# Swapping nanobody side chains against a cyclodeaminase/cyclohydrolase domain

The nanobody covered a helical surface where aromatic and aliphatic side chains sat among charged ones. That surface belonged to a cyclodeaminase/cyclohydrolase domain-containing protein from unclassified Candidatus Omnitrophota. All structures and binding outcomes here were computed, and none was measured in an assay.

Target sequence: MKPFRNYSLSEYTRVLSLKVPAPGGGSAAAVTAALGAALLSMVANYSFGKTGSRVKERKIKDCLRTSEQLRRRFLALVDLDAKAYLNFVKTRGAAPAKRNAARRKAAEVPMEVCKLCYKAVQLSPKLVLYGNKNLICDVRVALELLVAAFNAARVNVEINR

Starting nanobody: EVQLVESGGGLVQTGDSLRLSCAASGSEEEIPIMAWFRQAPGKQRELVARVIFDIVTKYADFAKVRFTISRDTAKQTVYLQMSSLRPEDTAVYYCAVRLFIYDYWGQGTQVTVSS

Modelled complex:
């Protein structure tokens, strides 16, 4: 079975809607974050060659590198969330200490989604300041998606604490 | 760690204006999200306005016309300009920030609007 991150949009959303143990809300939060990061990368790509300054070009290039690293990591977290949940399910019937350890381990994935969303939003002032001014609305859309993904992932952090 | 100090509340008459301010300290990095909430007696705390850096703003429906959120990013200070105040705006107004996964709240400033 291929990783969920390699599903088509149609395949992923269908599986997400079904009565199956994975993917779930945490995986969906990671998908949402990946879309936000991708929009930041798109803005950076449309800004390259239009800044009028080598210093500004370097700033945009650094933003692109970071947003692409984040986008790829968010995609990996789509599948890591599913894996962590299935590993937690395997502790059903185990001693409370073992179940609690697995719950804490499973919470590491949504915590990382929150952390990386926080990092991603910090690219936005640079993209607005140095980037293509015609794409400010896409930065705003990215911020809304990243905040939504953060809030969604935070739900799972609070539940598993 | 992060400390929030609100000021600018008080007793005013219907139709008056007030400007609330909230200074955030104790964070070395720029705080992405700052907001104002309010809580009237016997009611749940509700969002008034939120800003992400100076790029995205969101207002509650009651605030869209009469209130303006802004911030001074250099001072990490968020403002709420309130105009055309009404008795139903009487509440404790709280400053809030999100730093990573934690939400921090000020102690609140009382706004009282008399008839």
């Amino acid at each position: 079975m291929k990783p969920f991150r390699n599903y088509s949009l149609s395949e992923y959303t269908r599986v997400l809607s079904l009565k199956v143990p994975a993917p779930g809300g945490g995986s969906a939060a990671a998908v949402t974050a990946a879309l936000g990061a991708a929009l930041l990368s798109m803005v950076a790509n449309y800004s390259f060659g239009k800044t009028g300054s080598r210093v500004k070009e370097r700033k945009i290039k650094d933003c692109l590198r970071t947003s692409e690293q984040l986008r790829r990591r968010f995609l990996a977290l789509v599948d890591l969330d599913a894996k962590a949940y299935l590993n937690f399910v395997k502790t059903r019937g185990a001693a409370p200490a073992k179940r609690n350890a697995a719950r804490r381990k499973a919470a590491e994935v949504p915590m990382e989604v929150c952390k990386l969303c926080y990092k991603a939003v910090q690219l936005s002032p640079k993209l607005v300041l140095y980037g293509n001014k015609n794409l400010i609305c896409d930065v705003r859309v990215a911020l809304e998606l990243l905040v939504a993904a953060f809030n969604a992932a935070r739900v799972n952090v609070e539940i598993n604490r | 760690e992060v400390q929030l100090v609100e000021s600018g509340g008080g007793l005013v008459q219907t139709g008056d204006s007030l400007r609330l301010s909230c200074a955030a300290s104790g964070s070395e990095e720029e705080i992405p999200i700052m907001a104002w909430f309010r809580q009237a007696p016997g009611k749940q705390r509700e969002l008034v306005a939120r800003v992400i850096f100076d790029i995205v703003t969101k207002y509650a429906d009651f605030a869209k016309v009469r209130f303006t959120i802004s911030r001074d990013t250099a001072k990490q200070t968020v403002y709420l300009q309130m105009s055309s105040l009404r008795p139903e705006d009487t509440a404790v107004y709280y400053c809030a920030v999100r730093l990573f996964i934690y939400d921090y709240w000020g102690q609140g400033t009382q706004v009282t609007v008399s008839s």

Numbering is sequential along each chain, with no antibody scheme applied. Residues named with numbers up to 103 are the binder's, and those from 111 onward are the target's. Each mutant was built on and compared with the working design, meaning the best one so far.

## The CDR2 contacts and their neighbours

The predicted effect of Phe53Met/Ile101Thr/Asp103Glu on binding was a large reduction, and the model could not place the mutant reliably. Phe53 had rested on the target's Val121, Gln122 and Pro125, Ile101 had met Met111, Cys114 and Phe150, and Asp103 had formed a salt bridge with Arg154. With all three disturbed, no single swap could be blamed.

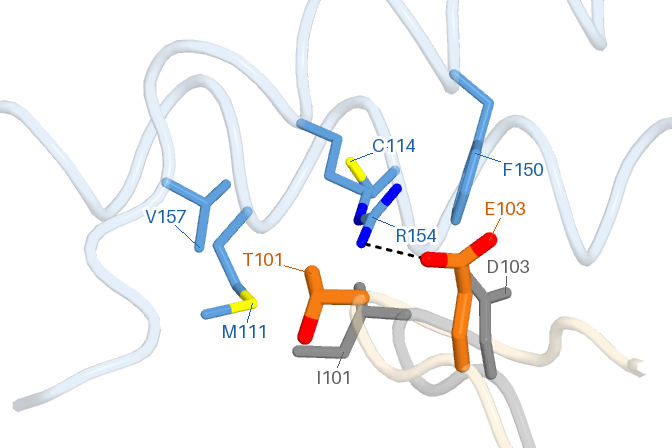
Ile101Thr/Asp103Glu near target Met111, Phe150 and Arg154, with old side chains gray, new ones orange and target residues blue. The close-ups each come from a single predicted structure, whose polar contacts are dashed; the discussion ignores those that don't recur across predictions.

Ile33Val/Phe53Pro drew a strongly detrimental prediction, again with an uncertain pose. Ile33 in CDR1 had only grazed the target's Val147. Proline both removed the aromatic ring at 53 and constrained the backbone, either of which might have unsettled CDR2.

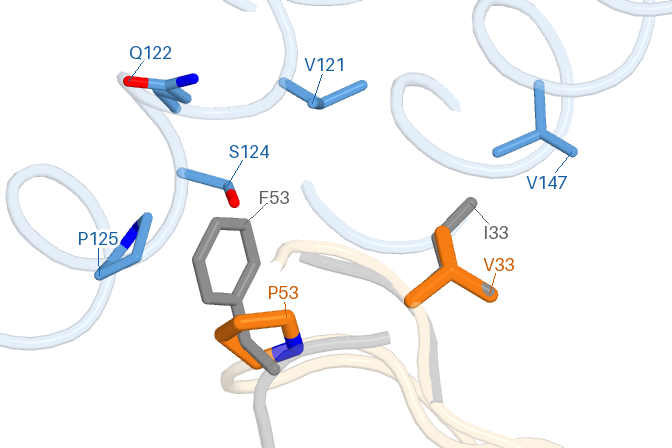
Ile33Val/Phe53Pro laid onto the earlier pose, near target Val121, Pro125 and Val147.

Arg50His/Phe53Val was flagged as probably far looser, with no dependable placement. Arg50 had paired with the target's Glu144, a job that the shorter, mostly neutral histidine is poorly suited to. Valine also offered Val121 and Pro125 less surface than phenylalanine had.

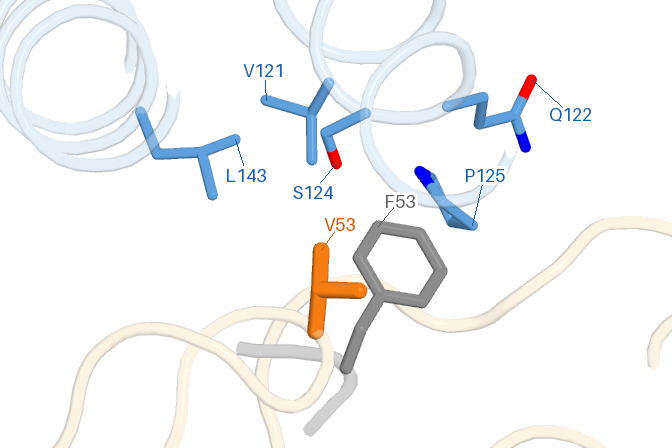
Phe53Val beside target Val121, Gln122 and Pro125.

Phe53Lys/Ile55Leu/Ile101Lys sharply reduced predicted binding and left the pose unresolved. Ile55 had nestled against the target's Ser124, Val128 and Leu143, with a backbone hydrogen bond to Arg140. Leucine was a conservative replacement, but the lysines put charge at two largely nonpolar sites, a plausible source of trouble.

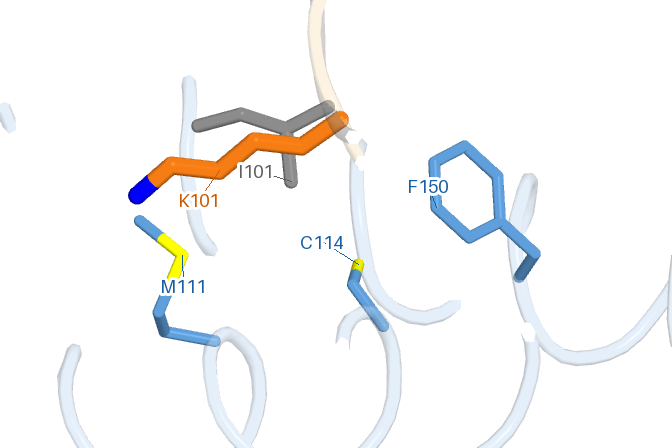
Ile101Lys laid onto the earlier pose, near target Met111, Cys114 and Phe150.

## Around target Tyr118 and Leu143

The computed verdict on Pro32Gly/Ile52Met was heavily detrimental, and no trustworthy complex emerged. Pro32 had leaned on Tyr118 and Val121, and Ile52 on Leu143. Giving up a rigid ring and a branched side chain for more flexible residues may have loosened both loops.

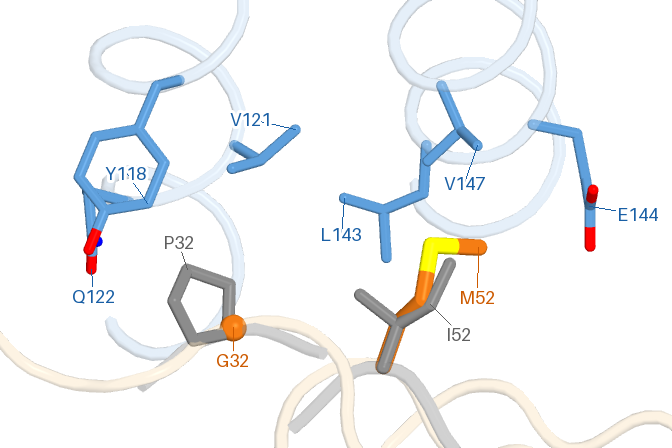
Pro32Gly/Ile52Met near target Tyr118, Val121 and Leu143.

Phe100Glu came out as probably much looser, and its position on the target was uncertain. This CDR3 ring had lain across Met111, Cys114, Lys115 and Tyr118. A carboxylate might in principle pair with Lys115, but this lone swap suggested that aromatic packing mattered more. The starting sequence remained the working design.

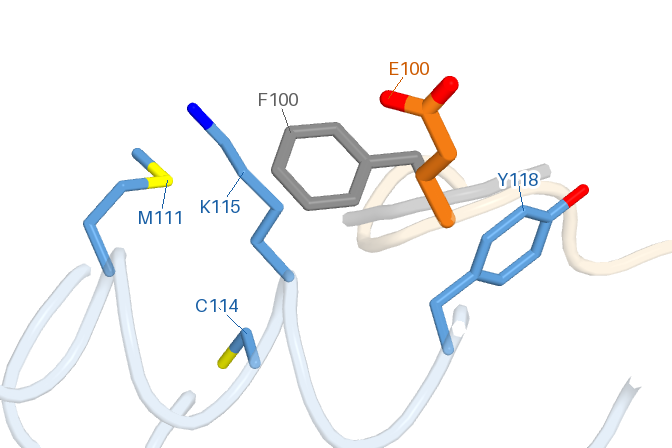
Phe100Glu laid onto the earlier pose, near target Met111, Cys114, Lys115 and Tyr118.

The modelled effect of Ile33Phe/Leu99Phe was an improvement, and both swaps were carried forward. Where Ile33 had just reached Val147, Phe33 settled against Tyr118, Val121 and Val147. Position 99 only brushed Tyr118 before and after, while Phe100 lost its Met111 contact. Better filling of the hydrophobic patch by Phe33 seemed the likely explanation, although it was never tested alone.

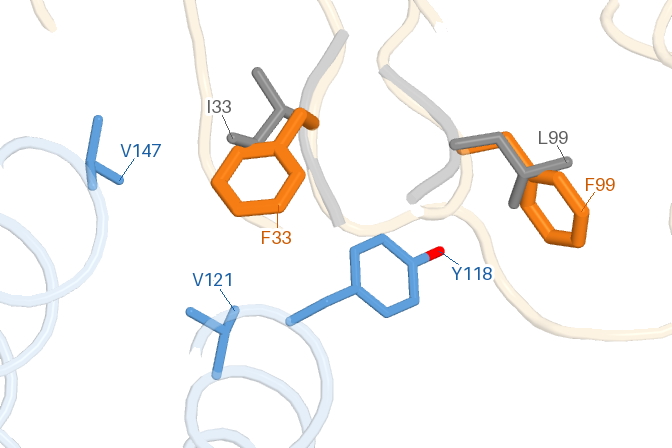
Ile33Phe/Leu99Phe beside target Tyr118, Val121 and Val147.

Ile55Glu/Phe99Met was judged severely detrimental in the prediction, which gave no reliable pose. Since Phe99 had hardly engaged the target, suspicion fell on placing a charge against Val128 and Leu143, even with Arg140 nearby.

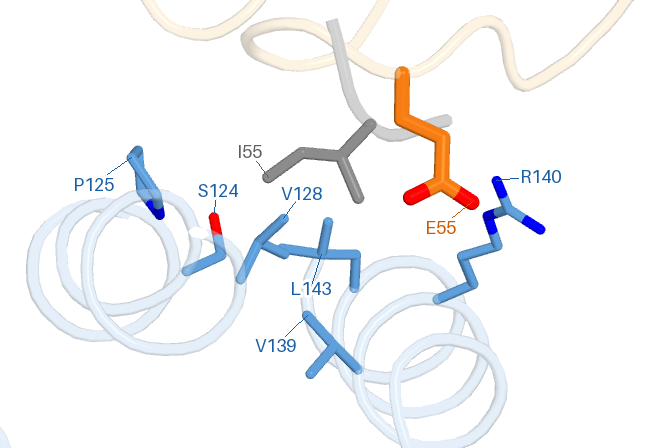
Ile55Glu laid onto the earlier pose, near target Val128, Arg140 and Leu143.

## CDR3 and the helices beneath it

Phe100Tyr was flagged as probably tighter and joined the working design. By then Phe100 had been contacting only Lys115. Tyr100 kept that contact, added packing against Tyr118 and hydrogen-bonded to it through the backbone, while Ile101 gained contacts with Cys114 and Lys115. Keeping the ring and adding a hydroxyl apparently let the loop seat more closely.

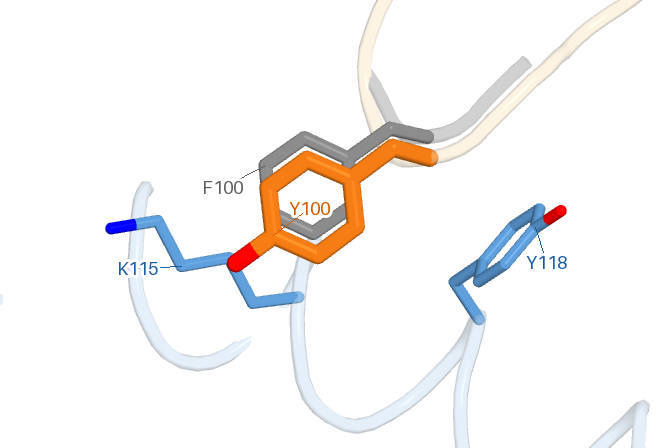
Phe100Tyr beside target Lys115 and Tyr118.

Val56Ala/Phe99Tyr/Ile101Met improved predicted binding, and all three swaps were kept. Ala56 still met Arg140 and Leu143, and Tyr99 still only skimmed Tyr118. Met101 retained Cys114, Lys115 and Phe150 but let go of Met111. Elsewhere, Ile52 picked up Val147 and Tyr100 lost Lys115. These mixed changes did not clearly explain the gain.

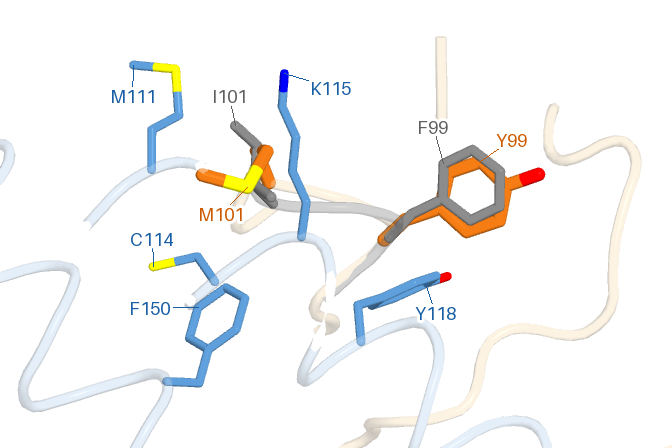
Phe99Tyr/Ile101Met near target Cys114, Lys115, Tyr118 and Phe150.

For Ile52Val/Arg98Trp/Tyr99Trp, the computed verdict was strongly detrimental. The shorter Val52 held Leu143 but lost Val147. Arg98 had lain against Phe150 and hydrogen-bonded to Asn151, whereas Trp98 made only glancing contacts. Tyr100 also lost its backbone bond to Tyr118. Trp99 gained packing and a hydrogen bond with Tyr118, and Pro32 and Met101 added contacts, but these evidently did not compensate.

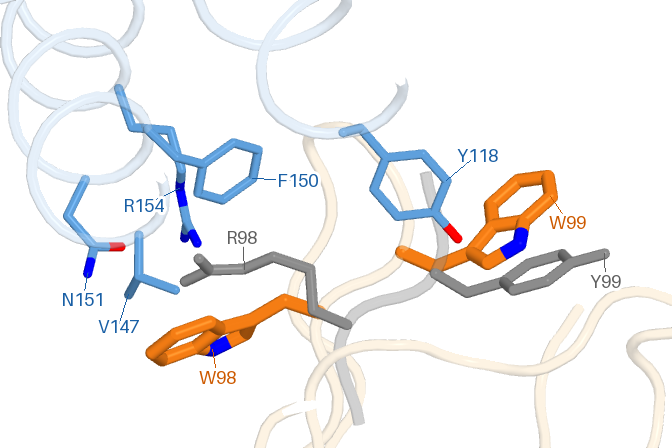
Arg98Trp/Tyr99Trp near target Tyr118, Phe150, Asn151 and Arg154.

## The charged residues Glu144 and Arg154

Lys58Arg was probably indistinguishable from the working design in the model and was not kept. Lys58 in CDR2 had no steady contact, while Arg58 formed a salt bridge with Glu144. That glutamate already had Arg50 as a partner, so a second one may have added little.

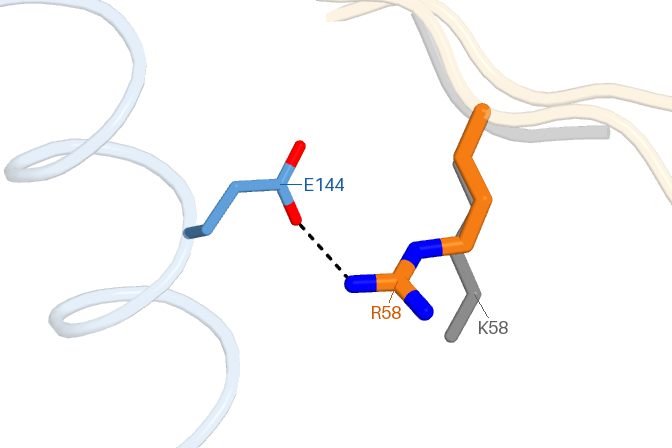
Lys58Arg beside target Glu144.

The expected effect of Ile55Val/Ala56Arg/Met101Phe was a large drop in binding. Val55 lacked the Pro125 contact that Ile55 was by then making. Arg56 gave up Leu143 for a salt bridge to Glu144, and Phe101 traded Phe150 for Met111. Although Tyr99 gained packing against Tyr118, Tyr100 lost its backbone bond there and Ile52 lost Val147. The scattered losses plausibly outweighed the new ion pair.

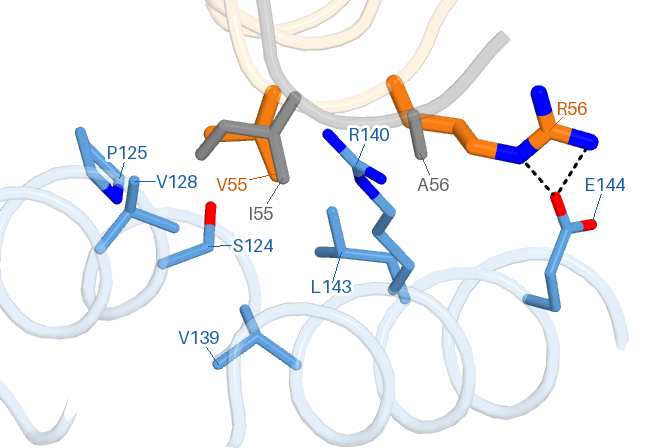
Ile55Val/Ala56Arg near target Pro125, Arg140, Leu143 and Glu144.

Arg98Gln on its own was predicted to be highly detrimental. Arg98 had sat close to the target's Arg154, so removing a like charge might have seemed helpful. Gln98 kept the Phe150 contact but lost the hydrogen bond to Asn151, as Trp98 had. Ala56 also slipped off Leu143, while Met101 regained Met111. Arginine's reach and hydrogen bonding were apparently worth more than any repulsion cost.

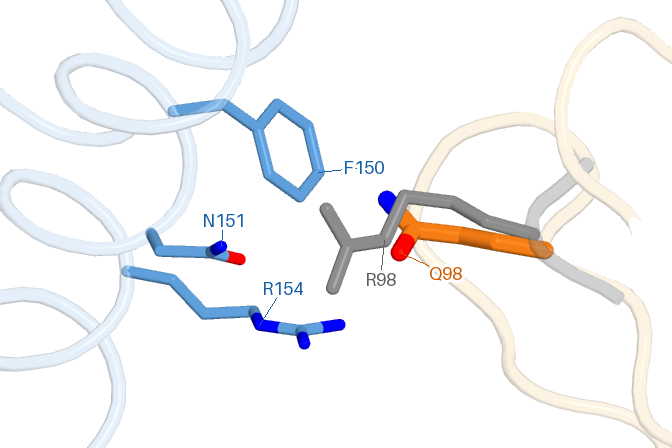
Arg98Gln near target Phe150, Asn151 and Arg154.

Phe53Leu/Tyr99Leu/Asp103Thr was flagged as probably far looser and could not be placed with confidence. Leucine lacked the flat ring that had covered Val121 and Pro125, and threonine had no charge to offer Arg154. Either could have mattered more than Tyr99's faint contact.

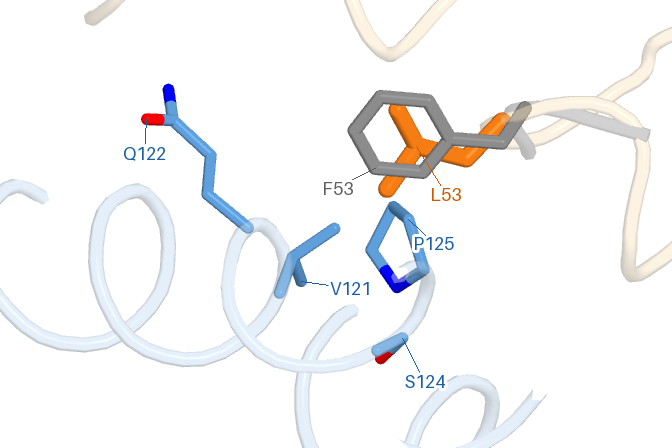
Phe53Leu near target Val121, Gln122 and Pro125.

Lys58Arg/Tyr102Asn had an essentially neutral effect on modelled binding and was left behind. Arg58 again bridged to Glu144, and neither residue at 102 held a steady target contact. Met101 added Met111 packing and a backbone hydrogen bond to Arg154, without a clear net benefit.

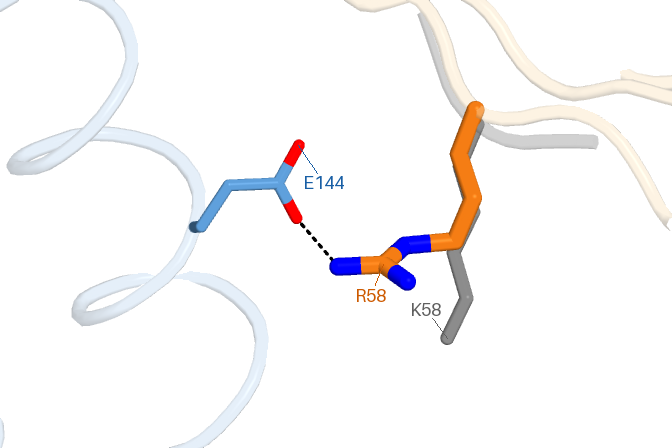
Lys58Arg with its target neighbour Glu144.

## The hydrophobic patch around target Val121

The prediction for Pro32Val/Tyr99Val/Met101Ile was markedly detrimental. Val32 added Val121 to its Tyr118 contact, Ile101 recovered Met111, Tyr100 regained Lys115, and Val99 fell out of touch with the target. Meanwhile, the unchanged Phe33 lost Tyr118, Val121 and Val147. Its displacement, perhaps from losing the neighbouring proline, was a likely cost.

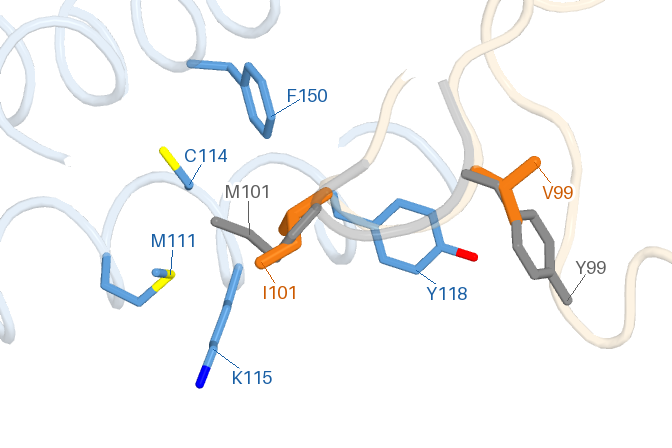
Tyr99Val/Met101Ile near target Met111, Cys114, Tyr118 and Phe150.

Ile52Phe/Phe53Met/Tyr100Phe was computed as probably much looser, with no settled pose. A ring at 52 may have crowded Leu143 and Val147, where isoleucine had fitted. The mutant also removed the Phe53 ring and reversed the favorable tyrosine swap at 100.

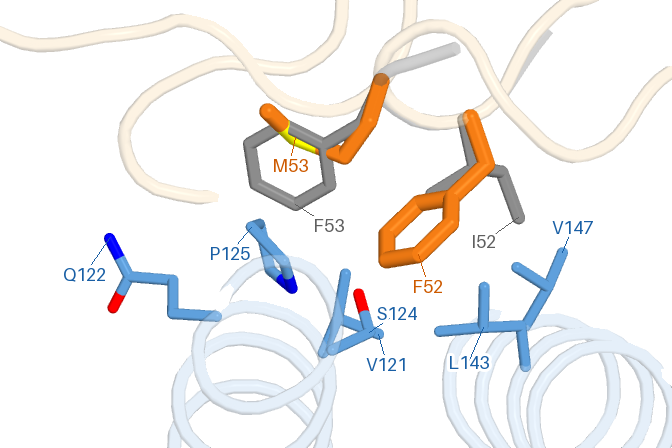
Ile52Phe/Phe53Met laid onto the earlier pose, near target Val121, Pro125, Leu143 and Val147.

## What this surface wants from a binder

The best design carried Ile33Phe/Val56Ala/Leu99Tyr/Phe100Tyr/Ile101Met. It was predicted to bind far better than the starting nanobody, with a confidently modelled interface.

Final nanobody: EVQLVESGGGLVQTGDSLRLSCAASGSEEEIPFMAWFRQAPGKQRELVARVIFDIATKYADFAKVRFTISRDTAKQTVYLQMSSLRPEDTAVYYCAVRYYMYDYWGQGTQVTVSS

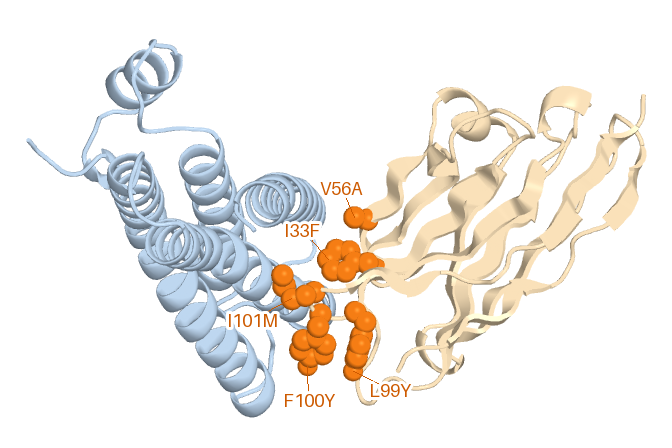
The final complex, with the target pale blue, the binder pale orange and side chains that differ from the start as orange spheres.

The clearest preferences, from single swaps, were for tyrosine at binder position 100 against target Tyr118 and for arginine at 98 reaching Phe150 and Asn151.

On evidence from combined swaps, the predictions favored Pro32 and an aromatic at 33 over the Tyr118, Val121 and Val147 patch. They also favored Phe53 against Val121 and Pro125, isoleucines at 52 and 55 around Leu143, a small nonpolar residue at 56, and methionine at 101 near Cys114 and Phe150. The best design kept the salt bridges from Arg50 to Glu144 and from Asp103 to Arg154.

The predictions argued against glutamate at 100 and, less directly, against charge at 53, 55 or 101. Every mutant lacking Phe53 lost its pose, though each carried other swaps too. Extra salt bridges to Glu144 brought no predicted gain, so the priority on this surface appeared to be close nonpolar packing with the existing polar anchors intact.